# Fitting a nanobody to an HTH domain-containing protein

The site on this DNA binding HTH domain-containing protein from Solimonas sp. K1W22B-7 mixes nonpolar side chains with charged and polar groups, across helices and loops. A binder must cover the oily surface without stranding hydrogen-bonding groups. All structures and binding effects here are computed, not measured.

Target: MEQTQALEIIRSLAKGADPATGEALPAEHVCLQADVLSALSLAMEALQRAASAQKKNQGLPPSTGKPWAPDEDQALVAAFDAGSTIKQLAAAHLRTNGAVRSRLMKLGKIDPHQKP

Starting nanobody: QVQLVESGGGSVQAGGSLRLSCAASGNISNIHAVGWFRQAPGKEREGVAALQTLLGDTYYADSVKGRFTVSLDNAKNTVYLQMNSLKPEDTALYYCAAGKRFGLGYVFKPEWYNYWGQGTQVTVSA

Numbering is sequential along each chain. Replacements are always in the nanobody, and each candidate is compared with the parent, the best design so far.

## H32R/L104D

His32 in CDR1 lies against target Ala34, Leu37 and Ser38, hydrogen-bonding to the serine. Leu104 in CDR3 only grazes the target around Lys15 and Ala24. Predicted affinity decreases sharply, and no reliable pose emerges. Either new charge may be costly to bury.

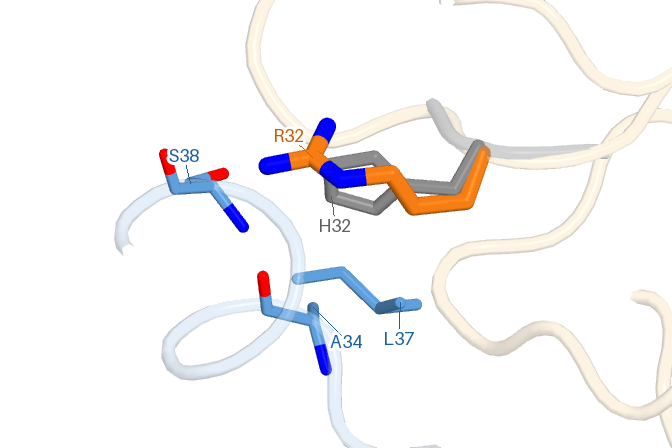
H32R near target Ala34, Leu37 and Ser38, overlaid on the parent's pose, with the old side chain gray, the new orange and the target blue. Throughout, dashed lines are the polar contacts of just the one model drawn; the text goes by what most predictions agree on, which may be fewer bonds.

## D57G/Y106F

Asp57 in CDR2 forms a salt bridge with target Lys15. Tyr106 in CDR3 rests on target Ala27 and hydrogen-bonds to its backbone. The pair is predicted to be deleterious. The binding mode becomes uncertain, perhaps through losing the carboxylate, the hydroxyl or both.

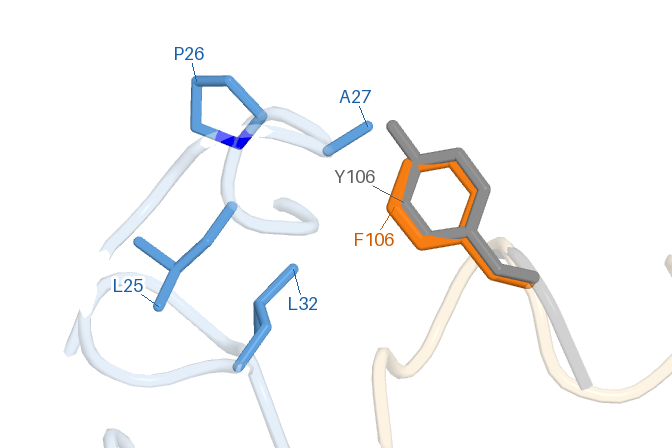
Y106F beside target Leu25, Pro26, Ala27 and Leu32.

## L104I/Y106R

These replacements alter the lightly engaged Leu104 and the tyrosine bonded to target Ala27. Predicted affinity decreases, leaving no dependable pose. Trading a ring for a flexible cation is the more drastic change, though neither replacement is tested alone.

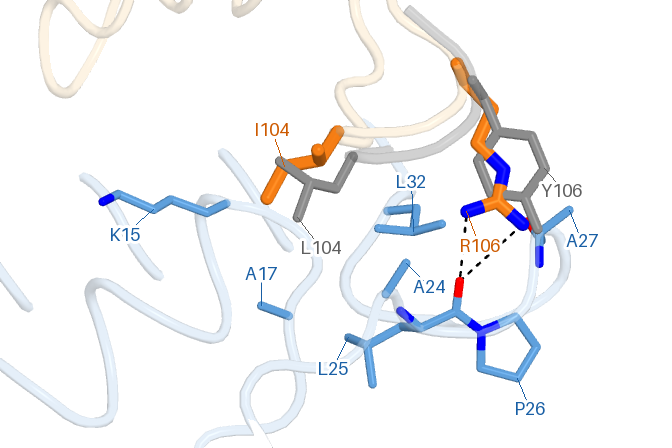
L104I/Y106R near target Lys15, Ala24, Ala27 and Leu32.

## H32F/W112F

His32 supplies the hydrogen bond to target Ser38, while Trp112 in CDR3 covers target Ala27 and Leu32. The result is predicted to be neutral, so the parent stays. Phe32 touches target Leu37 and Ser38 without that bond, Phe112 keeps the tryptophan's partners, and Tyr106 gains a bond to the target's Leu25 backbone. Gains and losses may cancel.

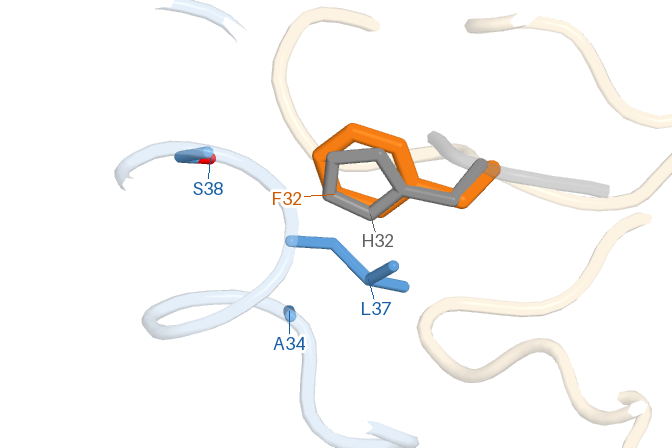
H32F against target Ala34, Leu37 and Ser38.

## F102H/L104V

Phe102 in CDR3 leans on target Lys15 and shares a backbone hydrogen bond with target Leu32; Leu104 makes only glancing contact. Predicted affinity is essentially unchanged, and the parent stands. His102 preserves the phenylalanine's interactions, suggesting that another flat ring can serve. Val104 meets target Ala24 and bonds backbone to backbone with Lys15, without net benefit.

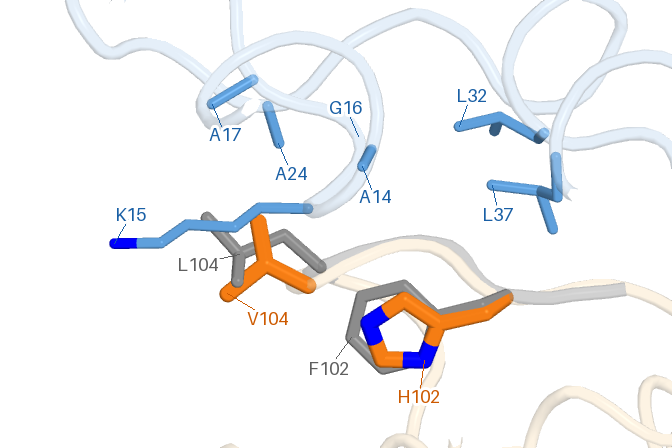
F102H/L104V near target Lys15, Ala24 and Leu32.

## Q52S/L54M

In CDR2, Gln52 hydrogen-bonds to the backbone of target Ala14, and Leu54 sits against target Leu37 and Ser41. This candidate is predicted to be beneficial and becomes the parent. Ser52 makes no lasting contact, and Asp57 loses its salt bridge. However, Met54 keeps the leucine's partners, and both it and the binder's Leu55 now reach target Ala14. Better nonpolar packing may outweigh the lost polar bonds.

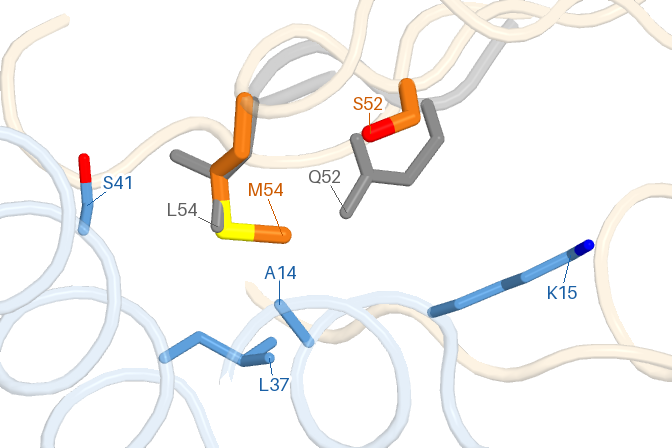
Q52S/L54M near target Ala14, Lys15, Leu37 and Ser41.

## R101Y/W112L

Arg101 in CDR3 lies along target Gln33, and Trp112 covers target Ala27 and Leu32. Predicted affinity decreases steeply, with no credible pose. Tyrosine may fit poorly where the flexible arginine lay, or leucine may be too small to replace the tryptophan.

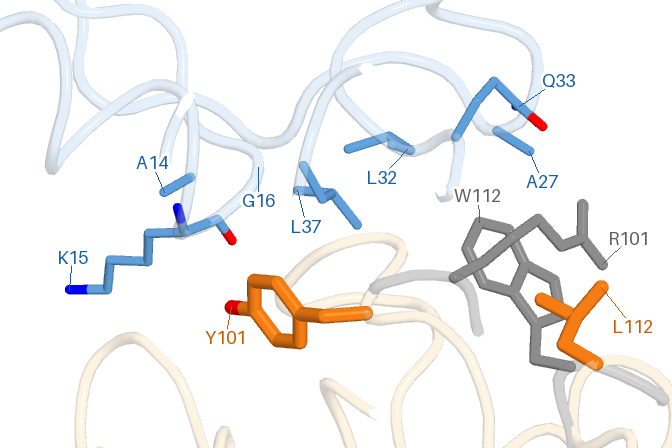
R101Y/W112L overlaid on the parent's pose near target Ala27, Leu32 and Gln33.

## N30Q/L104I

Asn30 in CDR1 only brushes target Ser38. In this parent, Leu104 contacts target Ala24 and forms a backbone hydrogen bond with Lys15. Predicted affinity increases, and both replacements carry forward. The longer Gln30 hydrogen-bonds to target Asp35, while Ile104 keeps the leucine's interactions and adds packing against Lys15. Either could explain the gain. The earlier loss with L104I/Y106R now points more toward the arginine, although the parent differs.

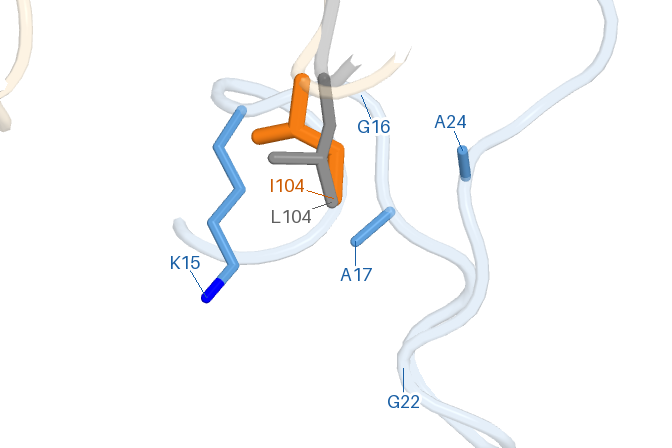
L104I among target Lys15, Gly16, Ala17, Gly22 and Ala24.

## K100I/W112I

Lys100 in CDR3 skims target Ala34 and Leu37, while Trp112 still covers Ala27 and Leu32. The combination is predicted to be deleterious. Ile100 settles against target Ala34, but Ile112 has no persistent contact. The uncovered nonpolar patch probably costs more than the new contact returns.

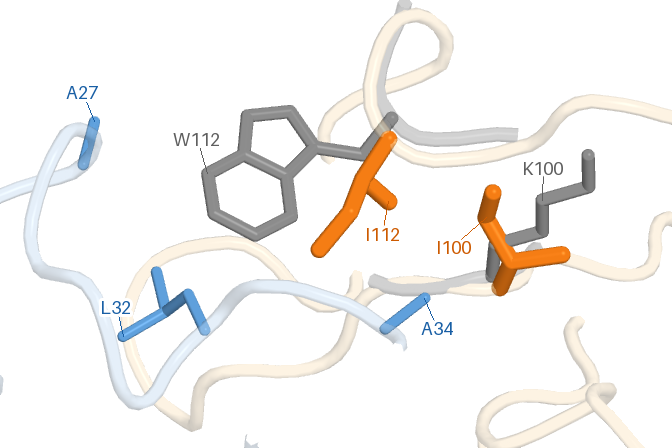
K100I/W112I near target Ala27, Leu32 and Ala34.

## R101Y/G105T

Arg101 rests against target Leu32 and Gln33, and Gly105 in CDR3 hardly reaches target Ala24. A large decrease in predicted affinity follows, and the pose is unresolved. R101Y is again suspect, but threonine could also strain a loop shape that glycine permits.

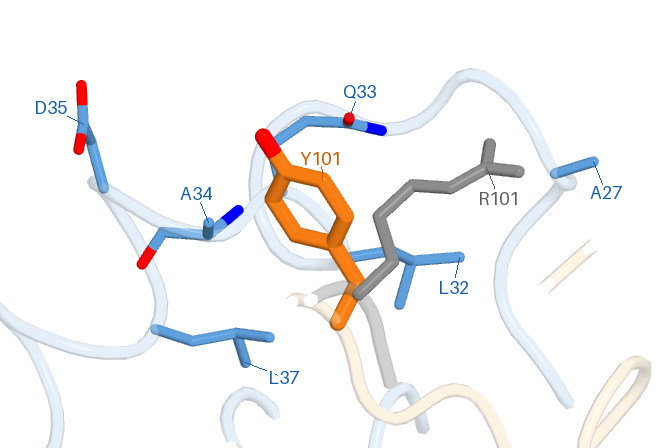
R101Y overlaid on the parent's pose near target Leu32, Gln33 and Ala34.

## H32L/W112V

His32 contacts target Ala34 and Leu37 and bonds to Ser38; Trp112 lies over target Ala27 and Leu32. The candidate is predicted to be strongly deleterious and cannot be placed reliably. Since phenylalanines at both positions were tolerated earlier, losing the flat rings is a plausible cause.

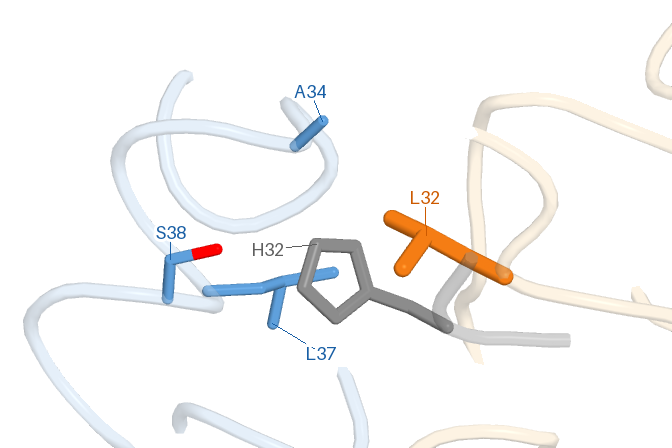
H32L beside target Ala34, Leu37 and Ser38.

## M54F/Y106D

Met54 now touches target Leu37. Tyr106 bonds to the backbone of target Leu25 and Ala27 and packs against Pro26, Ala27 and Leu32. Predicted affinity decreases greatly. Phe54 reaches target Ala14, Leu37 and Ser41, but Asp106 scarcely meets the target. The binder's Arg101 and Trp112 lose contact with target Gln33 and Leu32, respectively. New bonds from Leu55 to target Arg11 and from Arg101 to the Ala27 backbone do not compensate. Aspartate is probably too short and polar to do the tyrosine's work.

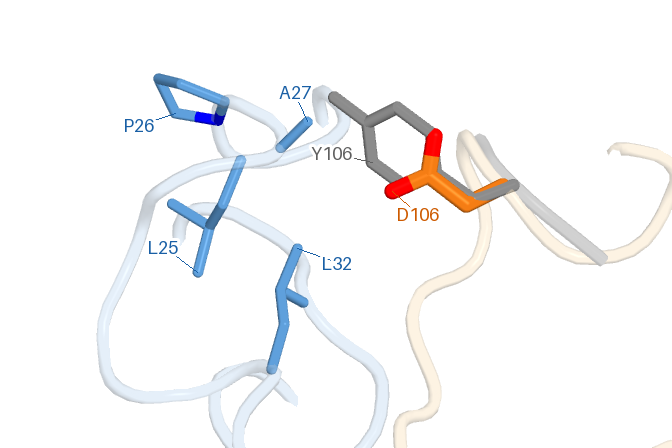
Y106D beside target Leu25, Pro26, Ala27 and Leu32.

## F102R/W112F

Phe102 contacts target Lys15 and pairs with the Leu32 backbone, while Trp112 covers target Ala27 and Leu32. The predicted effect is severely deleterious, with no trustworthy pose. W112F was tolerated before, so suspicion falls on arginine, whose charge may be repelled by Lys15.

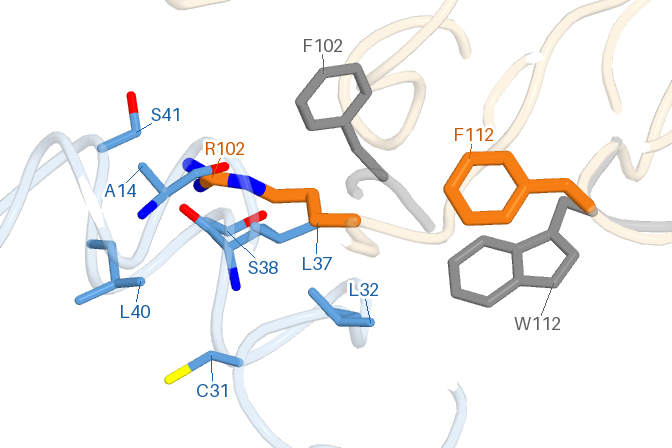
F102R/W112F overlaid on the parent's pose near target Ala14, Leu32 and Leu37.

## M54V/W112F

Met54 rests on target Leu37, and Trp112 on target Ala27 and Leu32. Predicted affinity increases, making this the parent. Val54 contacts target Ser41 instead, and Phe112 retains the tryptophan's partners. The smaller side chains may fit more comfortably, but the contacts do not clearly explain the gain.

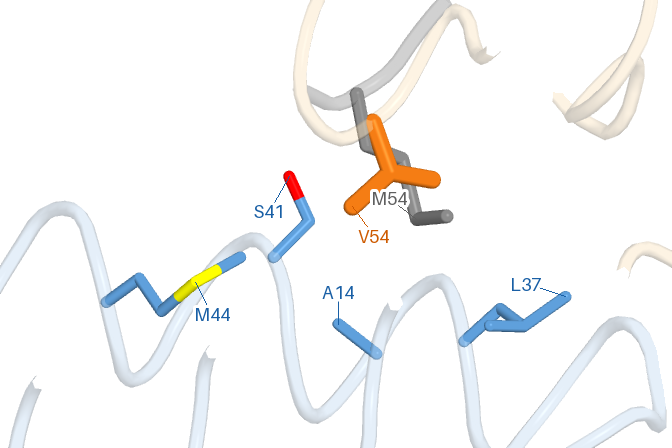
M54V near target Ala14, Leu37, Ser41 and Met44.

## F102R/Y106D

Phe102 sits against target Lys15 and bonds to the Leu32 backbone, while Tyr106 grips the target loop from Leu25 to Ala27. Predicted affinity decreases sharply, and no convincing pose remains. Both replacements put charge where a ring packed, and both appeared in earlier large losses.

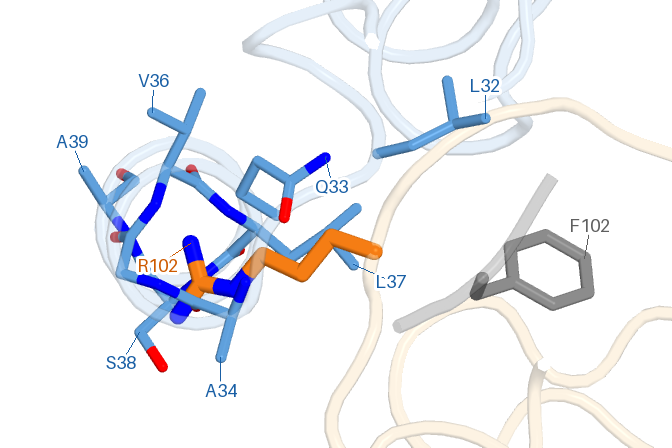
F102R overlaid on the parent's pose near target Leu32, Gln33 and Leu37.

## The resulting design

The best design carries N30Q/Q52S/L54V/L104I/W112F. Its predicted affinity is far above that of the start, and its interface is modelled with confidence.

Sequence: QVQLVESGGGSVQAGGSLRLSCAASGNISQIHAVGWFRQAPGKEREGVAALSTVLGDTYYADSVKGRFTVSLDNAKNTVYLQMNSLKPEDTALYYCAAGKRFGIGYVFKPEFYNYWGQGTQVTVSA

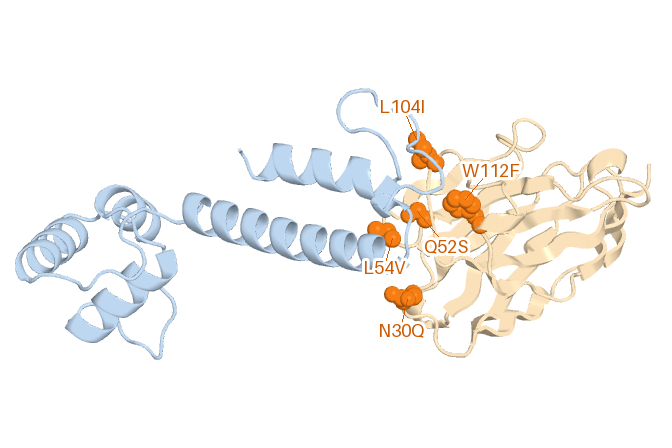
The final complex, with the target pale blue, the binder pale orange and side chains that differ from the start as orange spheres.

## What this target wants

The predictions favor rings in CDR3: Tyr106 to pack against the target's Leu25–Ala27 loop and bond to its backbone, phenylalanine or tryptophan at 112 over target Ala27 and Leu32, and phenylalanine or perhaps histidine at 102 beside target Lys15. Ile104 adds nonpolar contact with that lysine and Ala24, while Arg101 lies along target Leu32 and Gln33.

On the target's helices, they favor Gln30 reaching Asp35, a ring at binder position 32 near Leu37 and Ser38, and compact Val54 against Ser41, accompanied by Ser52. The binder's Leu55 covers target Arg11, Ala14, Lys15 and Met44. The starting salt bridge appears dispensable.

The predictions disfavor charge at binder positions 32, 102, 104 and 106, aliphatic residues at 32 and 112, and tyrosine at 101. Every replacement was tested in a pair, so each single-position preference remains an inference.